Engineer: The target is a peptidoglycan DD-metalloendopeptidase family protein from Buchnera aphidicola, possibly one domain of it.

Target (residues unprefixed): MKFFYNYSIKNDGIEISGTQGQSIFASSKGKVVYIGDIFKIYGKLIIIKHDNNYLSIYGFNKNIFVKLNDQVYENQKISTMGYSNNNLAKLYFEIRFQGNPINLLNLFPNIRLKKY

Starting antibody Fv (chains H: and L:, each numbered sequentially): VH: QVQLQQSDAELVKPGASVKISCKASGYTFFNLYLHWVKQKPEQGLEWIGYINYNNGNTKYNEKFKGKATLTADKSSSTAYMQLNSLTSEDSAVYFCKMNSYAYWGQGTTLTVSS VL: DIVMTQSQKFMSTSLGNRVSVTCKASQNIQFFVAWFQQKPGQSPKTLIYSTDTRFSGVPDRFTGSGSGTDFTLTINNVQSEDLAEYFCQQTLFSVQTFGGGTKLEIK

Folding the sequences together gives this model.
């Protein structure tokens, strides 16, 4: 495993296995631009806008500690891990560049997710 | 930059099949979804379906099920669309397009003529 | 499925004017919309994504606005090379749904 512990590629992002209540941290500094369930299948989402036209998307949140328009710093705790629709403790994670989802595995040497 | 190079224009007879290719080149860091879009002047842009290079999964617009078959060869970064049982209604320009960075191929014109 | 509607099929304007192309989504798509320009005989080119962000190399006279279900592409100081058809697309889901297009003519 070069980049993640217990992950799988799902649709436009990845799912990372963990334990319920596990802390979820912002991947970089940015501004919270969405909180809600717009995708439905990934539960309650947080979307953060970063510099250089990046968005990060965090799904399956249990408790959310940020609100719309909050500024966040890199590694700020933003939520806790919840359950997927199959009752597995997971984080859904996706990055978009210029509005388009990116393949995290192709870019991982420059982008690191926290290991647990 | 990513470039999508499509195969040349085709002139075919009704009832035949055709296979159109789309080769991706350049440095790609997006998810490897390739979409196919049909364009006739009267109908605008119609989505046909996609193929995910990572796992070969496809999804089709219901209108094009049975008409189109999508495949890919990830070792050559080439996607293919086969169109079956061609009629004059299949005459159009067909584009390939990447989901993750909105790059469009140059288009392949298909003419179905008796 | 999300239906994207461009109610104006044709628009006519003069050089230097401002024109606005509208697009309506059948459900809330937040800011997940892109705009494309297609000149005659060419493939579409991306102008705007995420509602209001210009793609690299797109002139400042192209601006985007809107939220939720109602979106607008505005072309300021229209130039002769802006003769084209303009499409919107939702970018929320991987299924590709496009507006019907708006042809811009310059008189």
């Amino acid at each position: 495993m070069k980049f993640f512990y217990n992950y799988s590629i799902k649709n436009d992002g990845i799912e990372i296995s963990g334990t319920q209540g596990q802390s979820i941290f912002a991947s970089s500094k940015g501004k919270v631009v969405y909180i809600g369930d717009i995708f439905k299948i990934y539960g309650k989402l947080i979307i953060i806008k970063h510099d250089n036209n990046y968005l990060s998307i965090y799904g399956f949140n249990k408790n959310i500690f940020v609100k719309l328009n909050d500024q966040v710093y890199e590694n700020q705790k933003i939520s806790t891990m919840g359950y997927s629709n199959n009752n597995l403790a997971k984080l859904y994670f996706e990055i978009r560049f210029q509005g388009n989802p990116i393949n995290l595995l192709n870019l991982f040497p420059n982008i690191r997710l926290k290991k647990y | 930059q990513v470039q999508l190079q499509q195969s040349d224009a085709e002139l075919v007879k009704p009832g035949a099949s055709v296979k159109i290719s789309c080769k991706a080149s350049g440095y790609t860091f997006f998810n490897l979804y390739l979409h196919w879009v049909k364009q006739k002047p009267e109908q605008g842009l119609e989505w046909i379906g996609y193929i995910n290079y990572n796992n070969g999964n496809t999804k089709y617009n219901e209108k094009f099920k049975g008409k189109a078959t999508l495949t890919a060869d990830k070792s050559s970064s080439t996607a293919y669309m086969q169109l079956n049982s061609l009629t004059s209604e299949d005459s159009a320009v067909y584009f390939c397009k990447m989901n993750s960075y909105a790059y469009w191929g140059q288009g392949t014109t298909l003419t179905v003529s008796s | 499925d999300i239906v994207m509607t461009q109610s104006q099929k044709f628009m006519s304007t003069s050089l230097g004017n401002r024109v606005s192309v509208t697009c309506k989504a059948s459900q809330n798509i937040q800011f997940f919309v892109a705009w494309f320009q297609q000149k005659p005989g060419q493939s579409p080119k991306t102008l705007i994504y995420s509602t209001d962000t210009r793609f690299s190399g797109v002139p400042d006279r192209f601006t985007g606005s809107g939220s939720g279900t109602d979106f607008t592409l505005t072309i300021n100081n229209v130039q002769s090379e802006d003769l084209a058809e303009y499409f919107c697309q939702q970018t929320l889901f991987s299924v590709q749904t496009f507006g019907g297009g708006t042809k811009l003519e310059i008189k």

Analyst: All structures and binding changes here are computed, not measured.

Engineer: The first trial is H:F30M/H:Y101W/L:I29V. H:F30 rests against F97, N100 and I102, H:Y101 meets Q98, and L:I29 grazes I38. Do these mutations compromise binding?

Analyst: Yes, the prediction is weaker, so the starting design remains our reference. Methionine loses N100, tryptophan only brushes Q98 and N100, and valine makes no lasting contact. Neighboring H:F29 loses F97, I102 and its backbone hydrogen bond to N103, suggesting a disturbed loop.

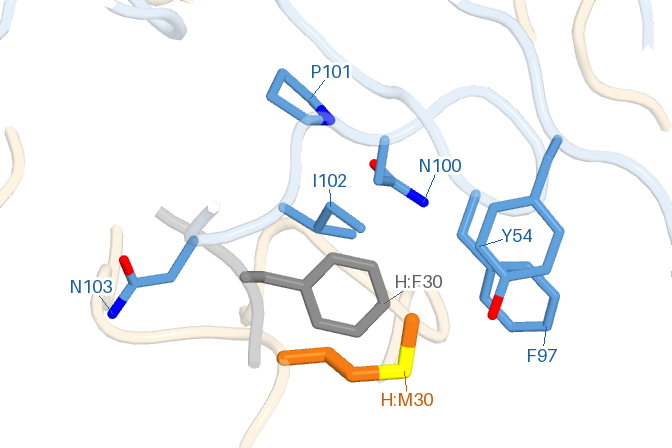
H:F30M near F97, N100 and I102, with the old side chain gray, the new orange and target residues blue. Here and below, any dashes link polar atoms that lie close in one sampled model; some don't hold up in repeat predictions, and the text doesn't count them.

Engineer: L:S94 lightly touches D12. Weaker or stronger with L:S94Y?

Analyst: Predicted weaker, with no reliable pose. The ring may not fit, but there are no contacts to confirm that.

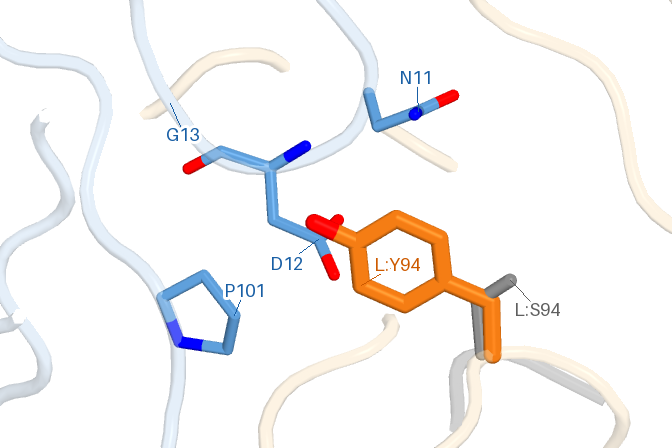
L:S94Y overlaid on the reference pose near N11, D12 and P101.

Engineer: Next is H:S100N/L:Y49L/L:T53P. H:S100's backbone hydrogen-bonds to N100, L:Y49 bonds to N53 and touches Q98, and L:T53 skims N53. How would engagement change?

Analyst: It is expected to weaken. The pose is uncertain, and no single mutation can be blamed.

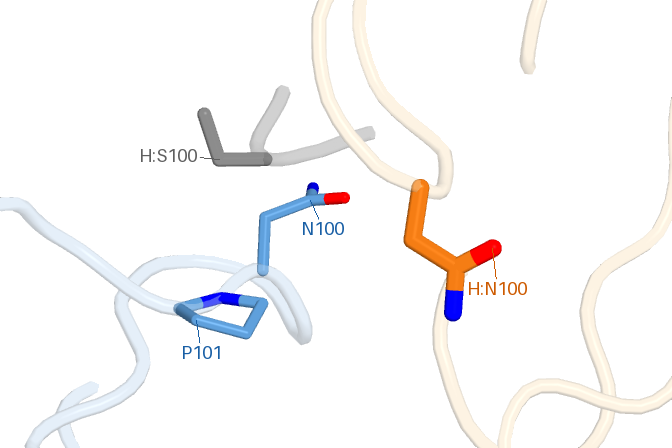
H:S100N overlaid on the reference pose beside N100 and P101.

Engineer: H:N31 lies against N103. Would H:N31F likely compromise the hold?

Analyst: Unlikely; the modelled hold tightens, making this the reference. The ring only brushes F97 and N100 through N103. However, H:F30 gains L107 and takes over the N103 backbone bond from H:F29, which trades F97 and I102 for N106. The benefit may come from reseating the loop.

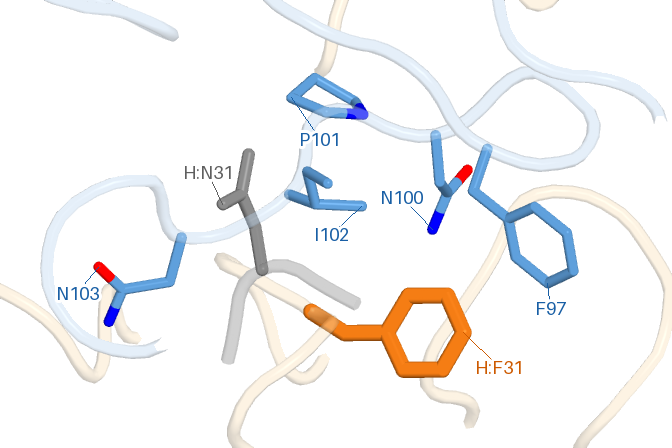
H:N31F near F97, I102 and N103, with the old binder overlaid on the new pose.

Engineer: H:F29 now touches N106, H:S100's backbone bonds to N100, and L:Q30 meets Y34 and I38. Good or bad for binding: H:F29K/H:S100A/L:Q30I?

Analyst: Good, by prediction, and all three carry forward. In a shifted pose, alanine keeps the N100 bond, touches G99 and adds a backbone bond to Q98. Isoleucine retains Y34 and I38, plausibly suiting these hydrophobic partners better, while lysine has no stable contact. Their contributions can't be separated.

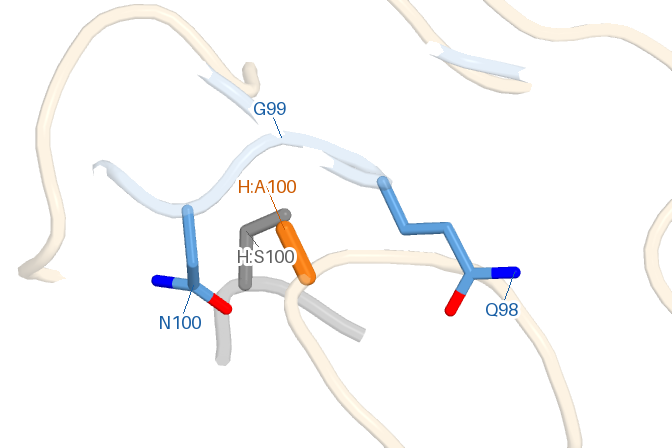
H:S100A beside Q98, G99 and N100.

Engineer: H:N99 hydrogen-bonds to Q98, and L:T53 to K49. Does H:N99D/L:T53V strengthen binding?

Analyst: No, computed binding stays about the same, and the reference stands. Both bonds disappear as the pose shifts, leaving aspartate against N100. New contacts may compensate: H:L32 reaches I102 and N103, and H:Y33 bonds to D12.

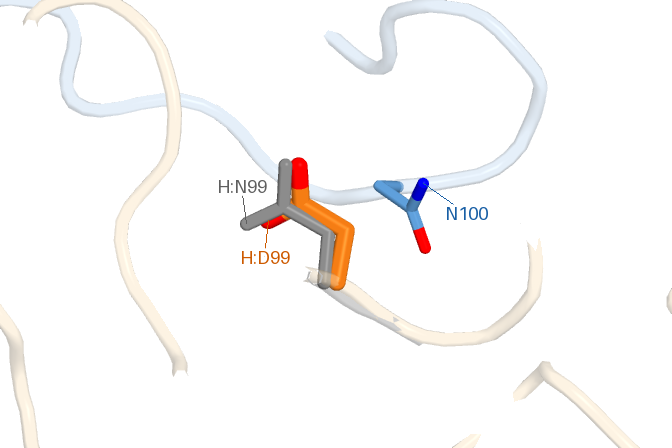
H:N99D beside N100, with the old binder overlaid on the new pose.

Engineer: H:Y101 contacts N53, Q98 and G99, L:Y49 touches N53, and L:L92 meets F39 while its backbone bonds to R96. Does H:Y101N/L:Y49W/L:L92E compromise binding relative to the reference?

Analyst: Yes, predicted binding falls sharply, and no dependable pose emerges. A charge beside hydrophobic F39 could be costly, though either tyrosine replacement might also hurt.

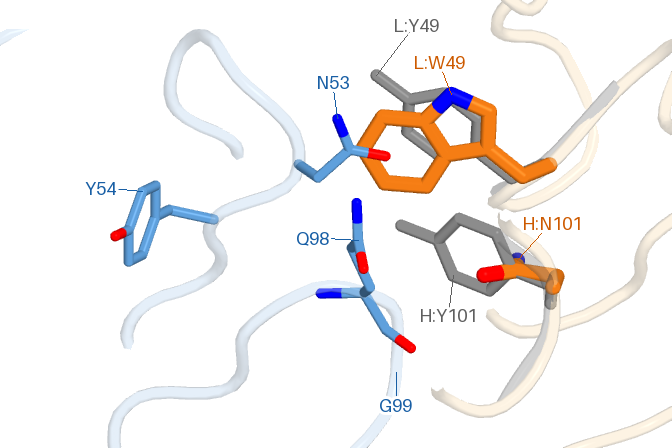
H:Y101N and L:Y49W overlaid on the reference pose near N53, Q98 and G99.

Engineer: H:Y33 touches N100 and bonds to P101's backbone, while L:F32 sits against I47 and L55. Weaker or stronger with H:Y33K/L:F32Y?

Analyst: Weaker, as modelled. Lysine forms a salt bridge with D12, but the pose moves, tyrosine trades L55 for R96, and the bonds from H:H35 to N100 and H:N99 to Q98 vanish. Those losses may outweigh the gains.

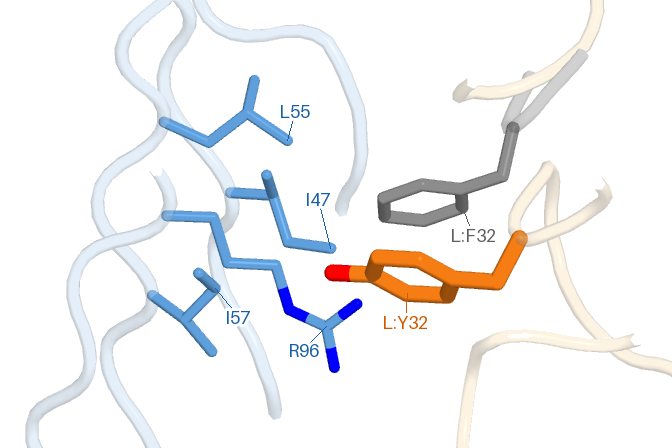
L:F32Y among I47, L55, I57 and R96.

Engineer: H:A102 touches Q98, and L:L92 contacts F39 and R96. How would H:A102H/L:L92I change engagement?

Analyst: It strengthens predicted engagement and becomes the reference. Histidine adds a hydrogen bond to Q98's backbone, while isoleucine preserves leucine's contacts. The pose shifts, bringing bonds from H:K29 to N106, H:N54 to N103 and H:N99 to N100. This polar network may explain the gain, though neither mutation is isolated.

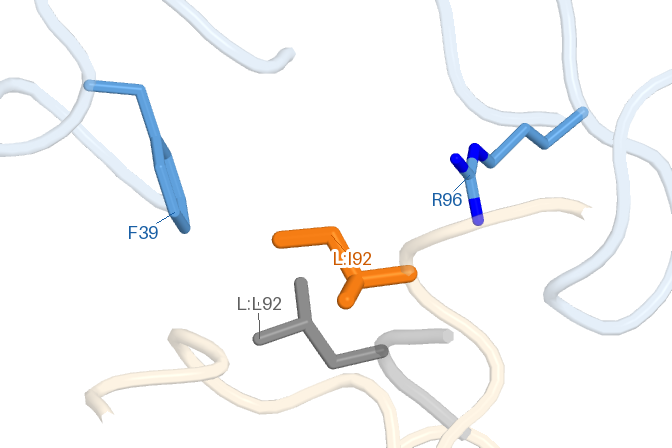
L:L92I beside F39 and R96.

Engineer: Framework residue L:Y49 bonds to N53 and leans on Q98. Would L:Y49T likely compromise the hold?

Analyst: Yes, the hold is expected to loosen. Threonine keeps both interactions, so its own contacts don't explain this. H:H102 loses its packing against Q98, hinting at an indirect effect.

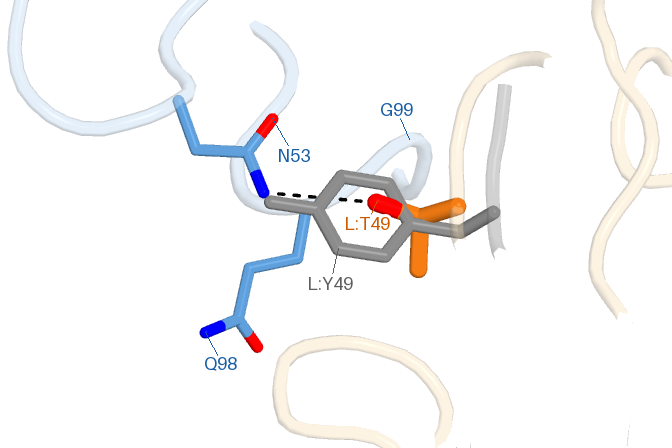
L:Y49T near N53, Q98 and G99.

Engineer: H:H102 bonds to Q98's backbone, and L:F93 rests on F39. Good or bad: H:H102L/L:F93I?

Analyst: Bad for predicted binding. Leucine still touches Q98, but its side chain cannot hydrogen-bond, and isoleucine scarcely reaches F39. L:I30 also loses F39, and L:F31 loses I47. Either mutation could be responsible.

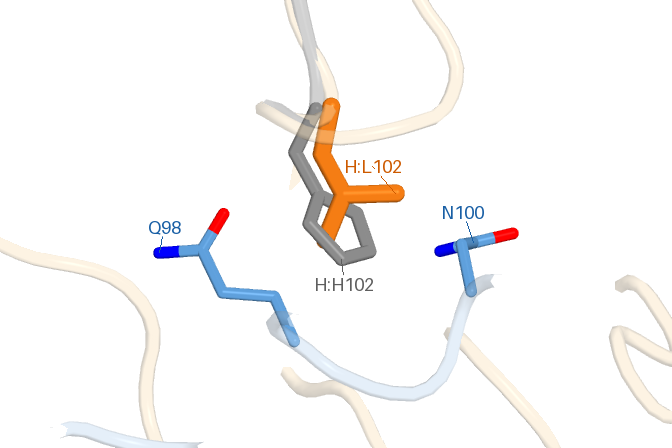
H:H102L beside Q98 and N100.

Engineer: H:N52 has no regular partner, L:T91's backbone bonds to R96, and L:F93 meets F39. Does H:N52D/L:T91S/L:F93I strengthen binding?

Analyst: No, the prediction is about level, so the reference stays. Serine keeps the backbone bond, and isoleucine contacts F39 this time. Aspartate bonds to N103 and N106, but H:N54 and H:K29 lose their bonds there, probably an even exchange.

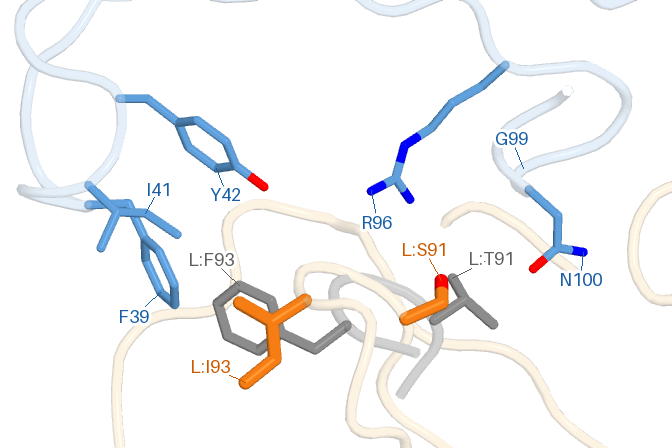
L:F93I and L:T91S near F39, Y42 and R96.

Engineer: H:N99 contacts N100, and L:I30 nestles against Y34, I38 and F39. Does H:N99K/L:I30L compromise binding?

Analyst: No, it roughly matches the reference in prediction, and isn't kept. Leucine retains the same partners. Lysine keeps N100 and adds P101 and a salt bridge to D12, perhaps offset by nearby positive R96 and by contacts lost elsewhere.

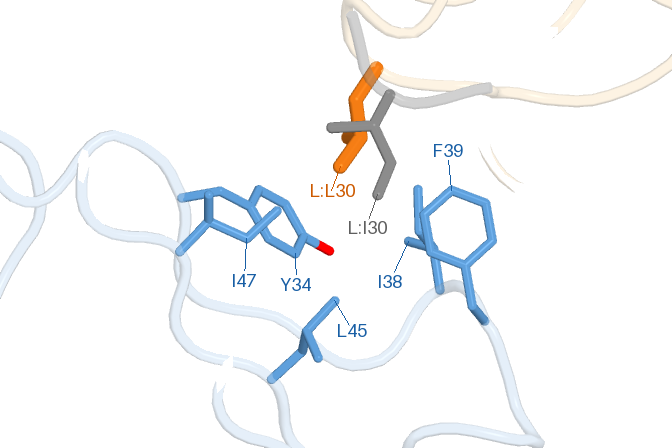
L:I30L beside Y34, I38 and F39.

Engineer: L:F32 lies against I47, L55 and R96. Weaker or stronger with L:F32Q?

Analyst: Predicted far weaker. Glutamine merely grazes L55 and G99, the pose shifts, and H:N54 and H:H102 lose their hydrogen bonds. The ring probably anchors the binder on this largely hydrophobic strand surface, which a polar amide covers poorly.

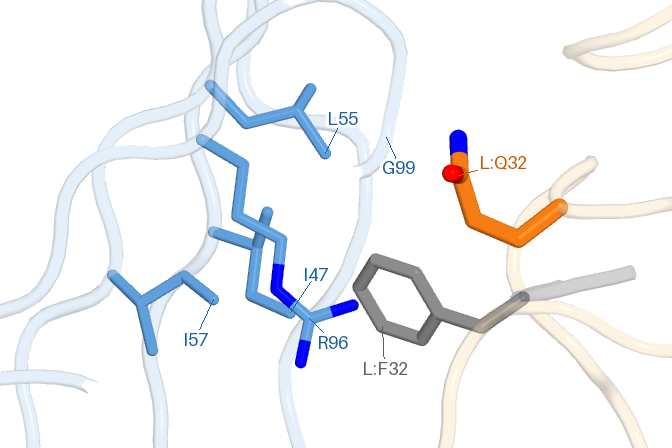
L:F32Q among I47, L55, R96 and G99.

Engineer: H:F30 touches the helical residues N106 and L107. How would H:F30I change engagement?

Analyst: Computed engagement is essentially unchanged, so phenylalanine stays. Isoleucine keeps both contacts, suggesting that a ring isn't required in this pose.

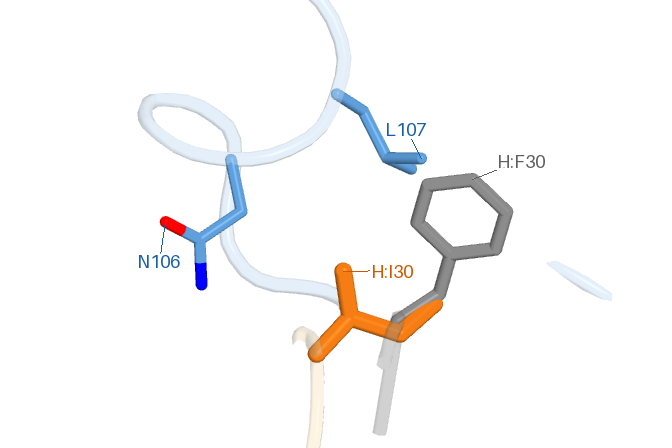
H:F30I beside N106 and L107.

Engineer: Which design is best overall?

Analyst: The one carrying H:F29K/H:N31F/H:S100A/H:A102H/L:Q30I/L:L92I. It is predicted to bind far better than the start, with a confidently modelled interface.

Its sequence: VH: QVQLQQSDAELVKPGASVKISCKASGYTKFFLYLHWVKQKPEQGLEWIGYINYNNGNTKYNEKFKGKATLTADKSSSTAYMQLNSLTSEDSAVYFCKMNAYHYWGQGTTLTVSS VL: DIVMTQSQKFMSTSLGNRVSVTCKASQNIIFFVAWFQQKPGQSPKTLIYSTDTRFSGVPDRFTGSGSGTDFTLTINNVQSEDLAEYFCQQTIFSVQTFGGGTKLEIK

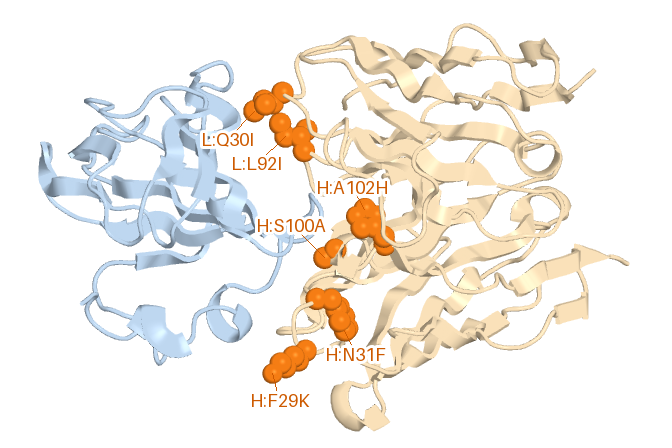
The final complex, with the target pale blue, the binder pale orange and side chains differing from the start as orange spheres.

Engineer: What does this target want from a binder?

Analyst: The predictions favor hydrophobic light-chain contacts. The clearest case is L:F32 against I47 and L55, alongside L:F31. Aliphatic residues at L:30 and L:92, together with L:F93, cover the Y34, I38 and F39 patch, while the backbones of L:91 and L:92 bond to R96. Beside N53 and Q98, tyrosine is preferred at L:49.

On the heavy chain, they favor hydrogen bonds to Q98, N100, N103 and N106. Small H:A100 and hydrogen-bonding H:H102 appear suitable, though each arrives with other mutations. H:F31 helps on its own, apparently indirectly, and H:30 accepts phenylalanine or isoleucine.

They argue against glutamine at L:32, tyrosine at L:94, threonine at L:49 and, less certainly, a charge at L:92. Neither variant with a salt bridge to D12 improves predicted binding, so weigh any new contact against those it displaces.